# Substitutions in a minibinder against Plasmodium profilin

The binder covered a largely hydrophobic stretch of β-sheet on Plasmodium profilin, an actin-binding protein. Structures and binding outcomes alike came from computation rather than experiment.

Target sequence: MNGTKTTKTINEGQTILVVFNEGYAPDGVWLGGTKYQFINIERDLEFEGYNFDVATCAKLKGGLHLVKVPGGNILVVLYDEEKEQDRGKHKFMSL

Starting binder, 74 residues: DREVFADVRVLLDGKSYLIPVRLYLSDDGLEMEAEEVYELDDDGNILSRASEEIAREVYELVKLVIEVLYLRSQ

Modelled complex:
Amino acid sequence: MNGTKTTKTINEGQTILVVFNEGYAPDGVWLGGTKYQFINIERDLEFEGYNFDVATCAKLKGGLHLVKVPGGNILVVLYDEEKEQDRGKHKFMSL
Amino acid sequence: DREVFADVRVLLDGKSYLIPVRLYLSDDGLEMEAEEVYELDDDGNILSRASEEIAREVYELVKLVIEVLYLRSQ
């Protein structure tokens, strides 16, 4: 065992699943060691014959969307408002 | 016209993947480009490139999701 175990003892994948299973995330959503605040979730959005759940999470100057598709697959769309990235990320976040 | 760069992580059948995409946003619509899909380890580090079959499945899922997000922003 090595230094990958933290005092937080947080399973990031589990924090994402809680959003979809519970409809809220009391411990936040963690990705890459960064905590994102759960904002909301929209369920059963229909598009092209599929149903999606879309969750929105935010941190200071950035955020992510969690999207659950049929079959249980989950996508994380990350955005960051800092200038280190190209300017296109800021446009996407306006969605 | 604008260019957007997004890092999309996909949980597919219990495994994590990363697909960096470039989006071109114009008055005429949305175009998406992606070149590579990576398999990630449990810590989020890139292990290897995904197989061609997985890469196509990931790409198609991401394209659908990005279109949903884009259309809802209109």
């Amino acid at each position: 065992m090595n230094g990958t175990k933290t005092t937080k003892t947080i399973n990031e994948g589990q924090t994402i699943l809680v959003v979809f299973n519970e409809g809220y995330a009391p411990d936040g959503v963690w990705l890459g060691g960064t905590k994102y605040q759960f904002i909301n979730i929209e369920r059963d959005l229909e598009f092209e014959g599929y149903n999606f759940d879309v969750a929105t999470c935010a941190k200071l100057k950035g955020g992510l969307h969690l999207v659950k598709v049929p079959g249980g697959n989950i996508l994380v769309v990350l955005y960051d408002e800092e200038k280190e990235q190209d300017r296109g990320k800021h446009k996407f976040m306006s969605l | 016209d604008r260019e957007v760069f997004a890092d999309v992580r996909v949980l597919l059948d219990g495994k994590s993947y990363l697909i960096p995409v470039r989006l071109y946003l114009s008055d005429d619509g949305l175009e998406m480009e992606a070149e590579e899909v990576y398999e990630l380890d449990d810590d989020g580090n890139i292990l290897s490139r995904a197989s061609e079959e997985i890469a196509r499945e990931v790409y198609e899922l991401v394209k659908l999701v990005i279109e949903v997000l884009y259309l809802r922003s209109q």

In the starting model, the binder's first strand paired with the target backbone at Ile74, Val76 and Leu78. Its helix lay across the sheet, meeting target residues that included Phe47, Phe52, Val54, Leu75 and Val77. All substitutions were made in the binder, each mutant being built on the running best and compared with it.

## Glu67Arg

Following Glu67Arg, the binder was predicted to bind about as strongly as before. This helix position kept its contact with target Phe47 and exchanged a like-charge approach to target Glu48 for a salt bridge. Solvent may have screened both interactions. Glu67 was retained.

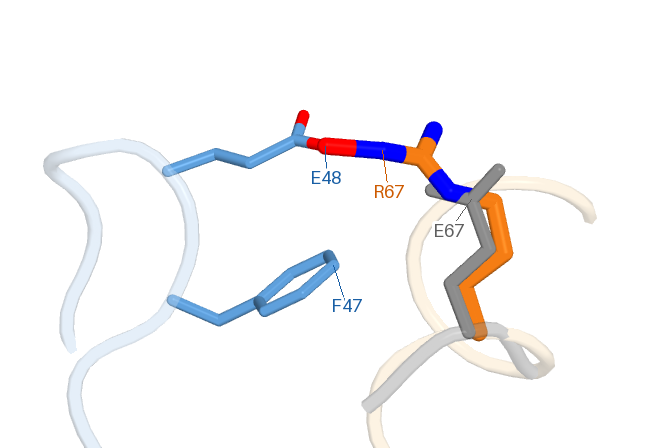
Glu67Arg beside target Phe47 and Glu48, with the old side chain gray, the new one orange and target residues blue. Each close-up shows one of several predicted models, with close polar atoms joined by dashes; the text counts only contacts that most of the models share.

## Phe5Gln and Leu69Phe

Phe5Gln with Leu69Phe was likely detrimental to binding and was dropped. Phe5, in the first strand, had rested on target Lys89, and helix residue Leu69 on target Val54, His65 and Val77. The mutant could not be placed reliably. A phenyl ring may have crowded the leucine's site, although either substitution could have been responsible.

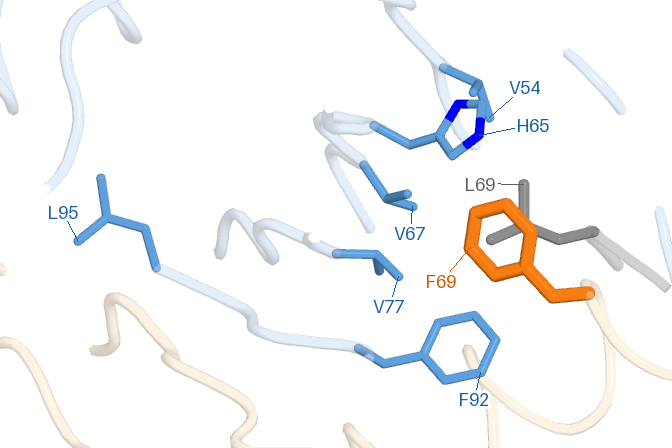
Leu69Phe among target Val54, His65, Val77 and Phe92.

## Leu11Tyr

As a variant of the running best, Leu11Tyr was predicted to be about equally effective. This strand position kept its backbone hydrogen bond to target Ile74, and the ring added packing against target Ile16 and Ile74, without evident benefit. The starting design remained the running best.

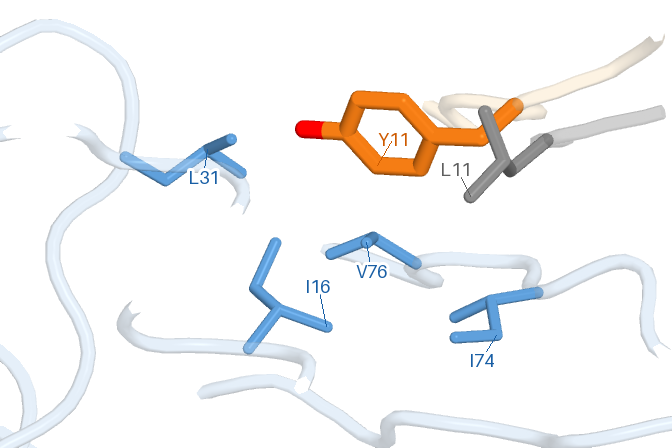
Leu11Tyr near target Ile16 and Ile74.

## Asp43His

Asp43His was expected to leave the complex essentially unchanged. Neither side chain at this loop position made a lasting contact with the target, and the substitution was not kept.

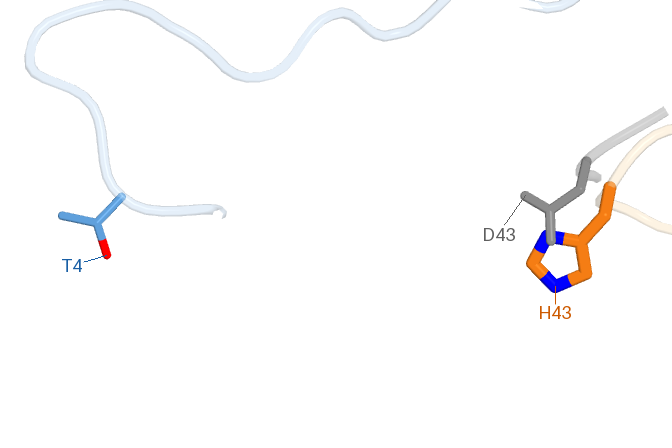
Asp43His with target Thr4.

## Leu11Ile, Leu69His and Ser73Arg

The model suggested that Leu11Ile, Leu69His and Ser73Arg together lowered affinity. The original residues had met target Ile74, the patch around Val54, and Leu95, respectively. The mutant had no dependable binding mode and was discarded. Polar histidine and bulky arginine may have suited these hydrophobic neighbors poorly, but their effects were not separated.

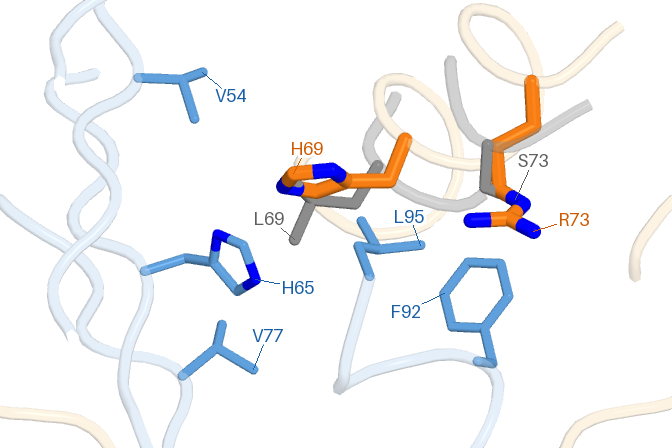
Leu69His and Ser73Arg near target Val54, His65, Val77 and Leu95.

## Asp7Gln and Asp13Trp

Following Asp7Gln and Asp13Trp, predicted binding stayed about the same. Gln7 preserved the backbone hydrogen bond to target Leu78, while loop residue 13 lost its marginal contact with target Asn73. The binder shifted, bringing its Arg9 onto target Leu78 and its Tyr70 onto target Phe92, but moving its Ile66 off target Val77. These changes may have offset one another. Neither substitution was kept.

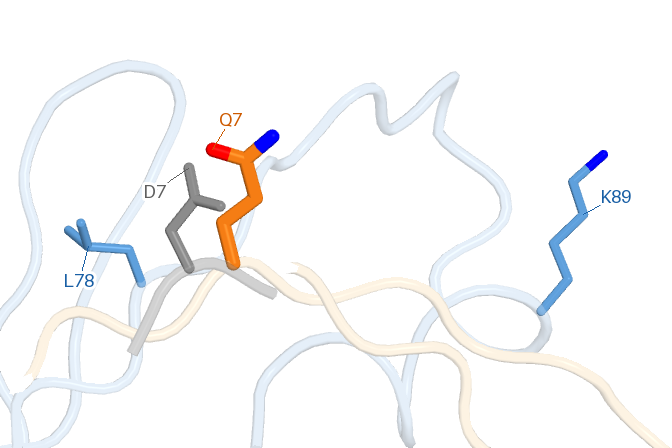
Asp7Gln near target Leu78 and Lys89.

## Arg9Tyr

Arg9Tyr was likely beneficial for binding relative to the running best. Arginine's one steady contact had been a backbone hydrogen bond to target Val76. Tyrosine preserved it and also packed against target Leu31, Val76 and Leu78, a nonpolar patch that probably suited a ring better than a flexible, charged side chain. This mutant became the running best.

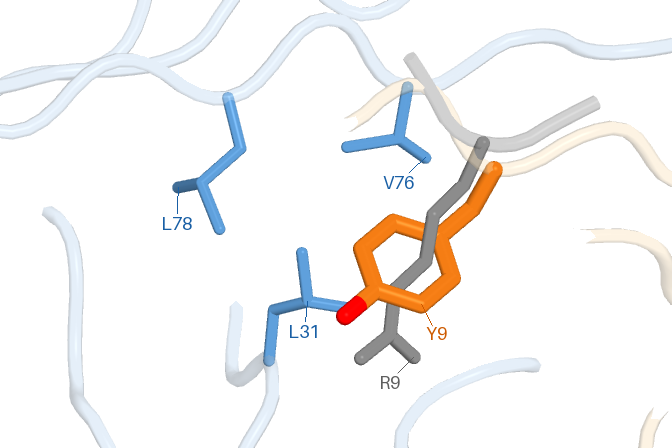
Arg9Tyr against target Leu31, Val76 and Leu78.

## Leu11Tyr, Leu12Met and Asp13Gly

The variant combining Leu11Tyr, Leu12Met and Asp13Gly was a stronger predicted binder. Tyr11 added packing to its backbone bond with target Ile74. Met12 settled against target Asn73, which leucine had only grazed, while position 13 remained marginal. Leu11Tyr alone had been neutral earlier, suggesting that its neighbors or the new background mattered. All three were carried forward.

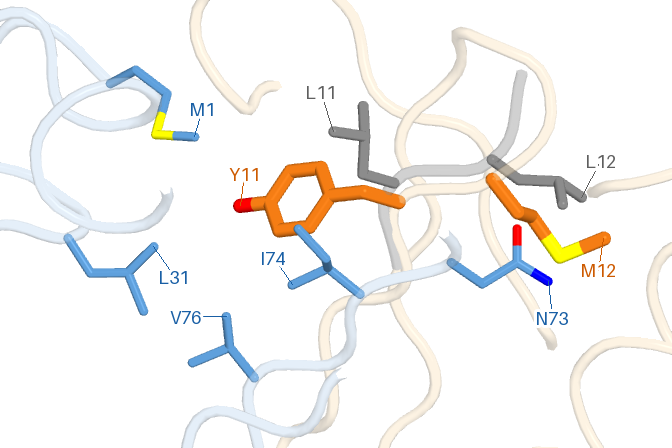
Leu11Tyr and Leu12Met near target Asn73, Ile74 and Val76.

## Val68Ser, Leu69Lys and Arg72Pro

Val68Ser, Leu69Lys and Arg72Pro were together expected to weaken the complex greatly. Val68 had contacted target Phe47 and Phe52, Leu69 the patch around target Val54, and Arg72 had formed a salt bridge with target Glu42. No credible placement emerged, and the mutant was dropped. Lost hydrophobic packing, a buried charge and a helix-breaking proline were all plausible causes.

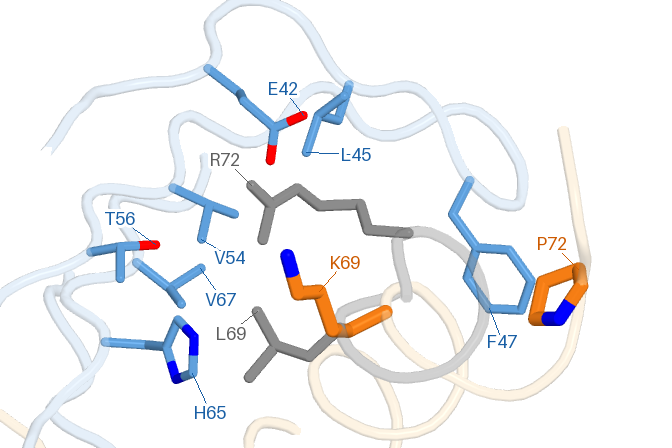
Leu69Lys and Arg72Pro near target Glu42, Val54 and His65.

## Tyr9Trp and Leu69Ser

The model suggested that Tyr9Trp with Leu69Ser left affinity far lower. Both sites had supplied nonpolar packing, and the mutant's position on the target was uncertain. Tryptophan may have been too large beside target Leu31, or serine too small and polar to cover target Val54 and Val77. Both were discarded.

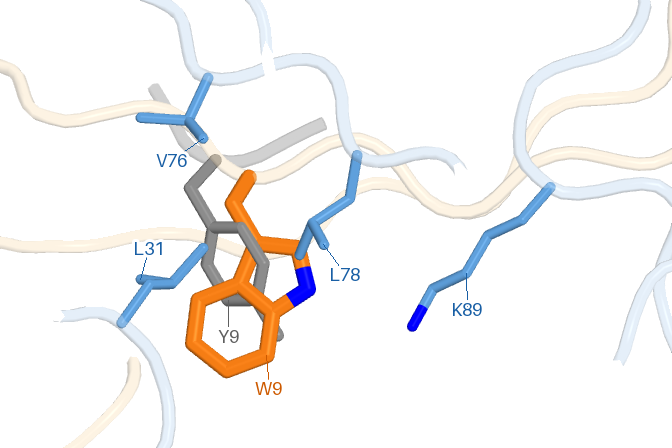
Tyr9Trp near target Leu31, Val76 and Leu78.

## Ile66Met

Following Ile66Met, the binder was predicted to bind about as well as before. Despite a shift in the binder's position, methionine met target Val77 as isoleucine had, suggesting that this helix site accepted either hydrophobic shape. Ile66 was retained.

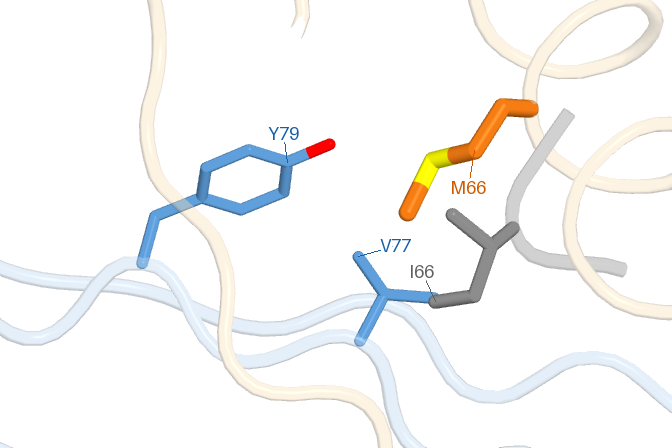
Ile66Met near target Val77 and Tyr79.

## Ala6Val and Arg72Met

Ala6Val with Arg72Met was likely beneficial for binding. In the first strand, alanine had scarcely reached the target, whereas valine packed against target Val77 and Tyr79. In the helix, methionine gave up the salt bridge to target Glu42, kept target Val54 and gained target Leu45. Added nonpolar contact apparently outweighed the lost ion pair, though neither substitution was tested alone. Both entered the running best.

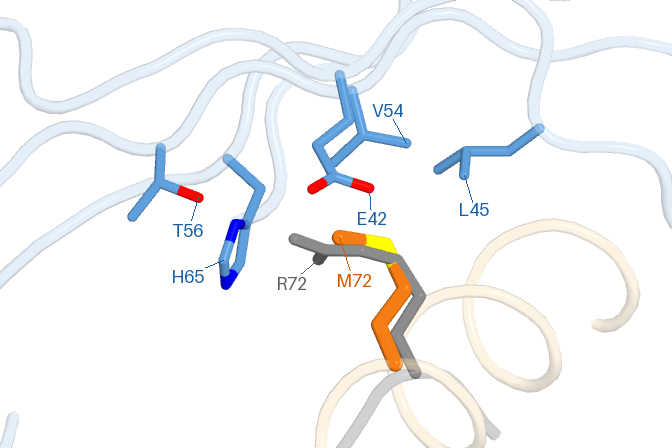
Arg72Met near target Glu42, Leu45 and Val54.

## Glu3Ala and Leu69Asn

The variant carrying Glu3Ala and Leu69Asn was a far weaker predicted binder, with no reliable placement, and was dropped. Glu3 had only brushed target Arg87, whereas Leu69 had rested on target Val54, His65 and Val77. A polar amide on that largely nonpolar patch was therefore the likelier cause.

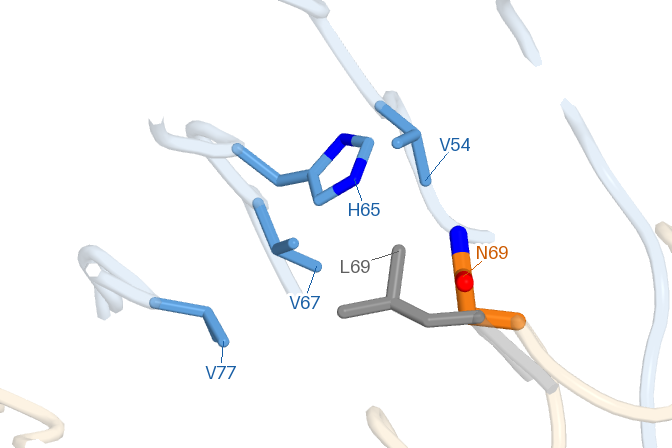
Leu69Asn, overlaid on the earlier design's pose, near target Val54, His65 and Val77.

## Glu3Ile

Glu3Ile was expected to strengthen the complex. Near the start of the first strand, it merely traded a glancing contact with target Arg87 for one with target Lys83, which did not explain the gain. The effect may have been indirect: binder Val6 gained target Met93, and binder Leu25 and Tyr70 gained target Phe92, although binder Leu69 lost target Val54. This mutant became the running best.

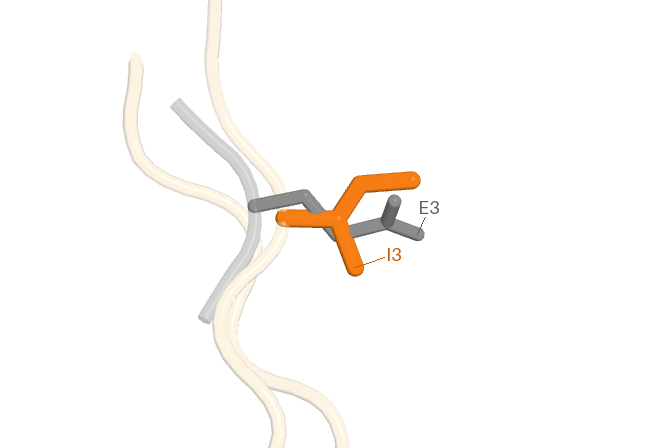
Glu3Ile, with the old binder overlaid on the new pose and no target residue close enough to draw.

## Tyr11Phe and Leu23Thr

The model suggested that Tyr11Phe with Leu23Thr reduced affinity. Phe11 kept the contacts with target Ile74 and added target Val76. In the second strand, however, the smaller, polar Thr23 almost lost target Phe92, and binder Leu25 lost it too. Binder Val4 moved from target Glu84 to His90. Poorer coverage of Phe92 seemed the likelier cause, and neither substitution was kept.

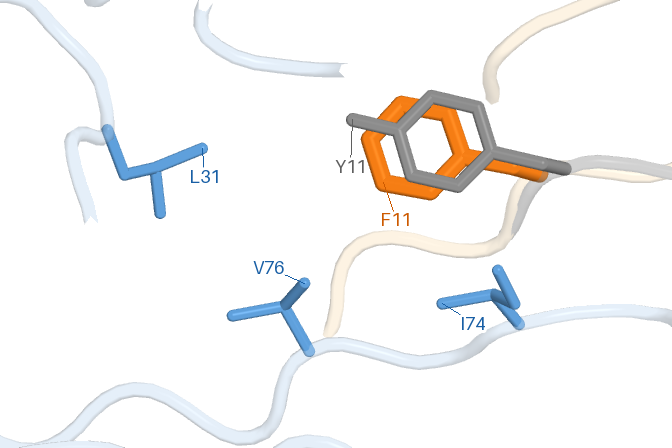
Tyr11Phe near target Leu31, Ile74 and Val76.

## Glu31Arg

Following Glu31Arg, computed binding was essentially unchanged. This third-strand position had no persistent target contact with either charge, and Glu31 was retained.

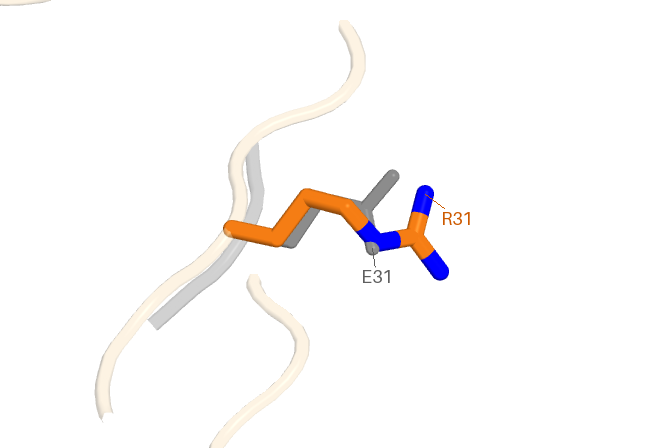
Glu31Arg, with no target residue close enough to draw.

## Leu64Ile

Leu64Ile was likely detrimental to binding. Isoleucine kept leucine's contacts with target Phe47 and Phe52 and added Tyr50, so the contacts did not explain the loss. Its β-branched side chain may have fitted the helix or the aromatic cluster less well. Leu64 was retained.

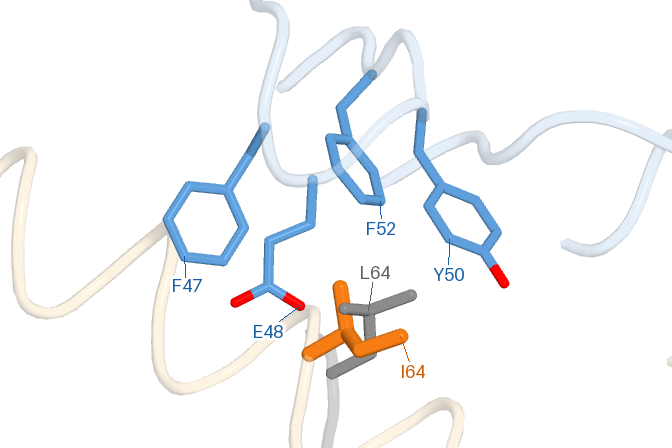
Leu64Ile against target Phe47, Tyr50 and Phe52.

## Arg2Asn and Leu23Val

The variant with Arg2Asn and Leu23Val was a weaker predicted binder and was dropped. The shorter Asn2 lost arginine's packing on target Gln85 and its hydrogen bond to the backbone of target His90. Val23 still reached target Phe92, but binder Val4, Val6 and Leu25 lost target Glu84, Met93 and Phe92, respectively. Either shortening could have loosened this end of the interface.

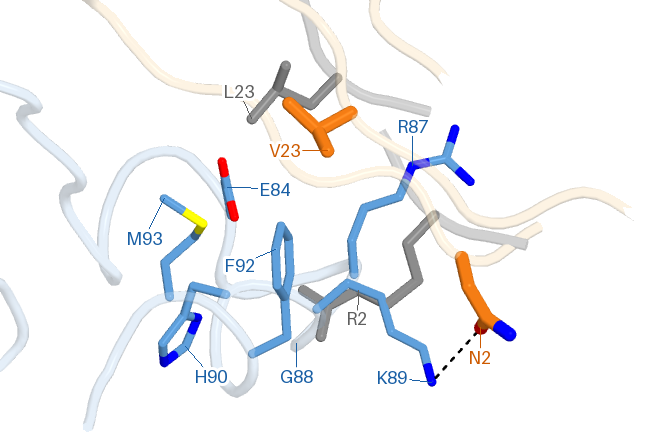
Arg2Asn and Leu23Val near target Glu84, His90, Phe92 and Met93.

## The final design and the target's preferences

The best design carried Glu3Ile, Ala6Val, Arg9Tyr, Leu11Tyr, Leu12Met, Asp13Gly and Arg72Met. It was predicted to bind far better than the starting design, with a confidently modelled interface.

Final binder: DRIVFVDVYVYMGGKSYLIPVRLYLSDDGLEMEAEEVYELDDDGNILSRASEEIAREVYELVKLVIEVLYLMSQ

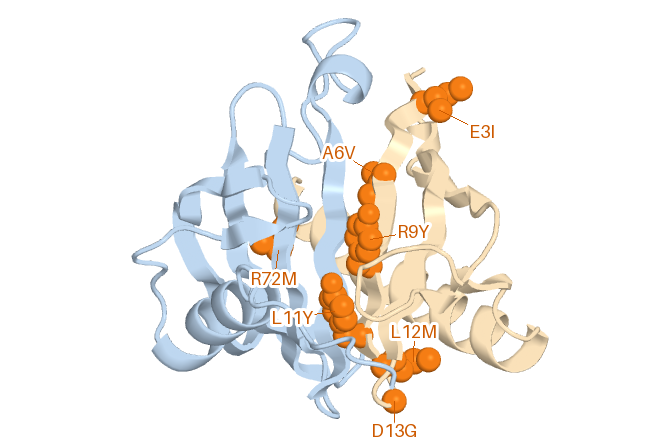
The final complex, with the target pale blue, the binder pale orange and side chains that differ from the start as orange spheres.

The predictions favored a strand paired through binder positions 7, 9 and 11 with target Leu78, Val76 and Ile74, with tyrosine at 9 covering target Leu31. Isoleucine at 3 helped on its own, while valine at 6 and methionine at 12 appeared in favorable combinations. The preferred helix face was hydrophobic, with Leu64 and Val68 on target Phe47 and Phe52, Leu69 on target His65 and Val77, and Met72 on target Leu45 and Val54. Binder Leu23, Leu25 and Tyr70 covered target Phe92, with binder Arg2 bonding to the backbone nearby.

The predictions argued against isoleucine at 64 and, less directly, against shorter side chains at 2 and 23. Every mutant that replaced Leu69, whether with an aromatic, polar or charged residue, fared worse, although each also carried other substitutions. Changing charges at the rim or away from the interface brought no clear predicted gain, except for Glu3Ile, which coincided with new nonpolar packing elsewhere.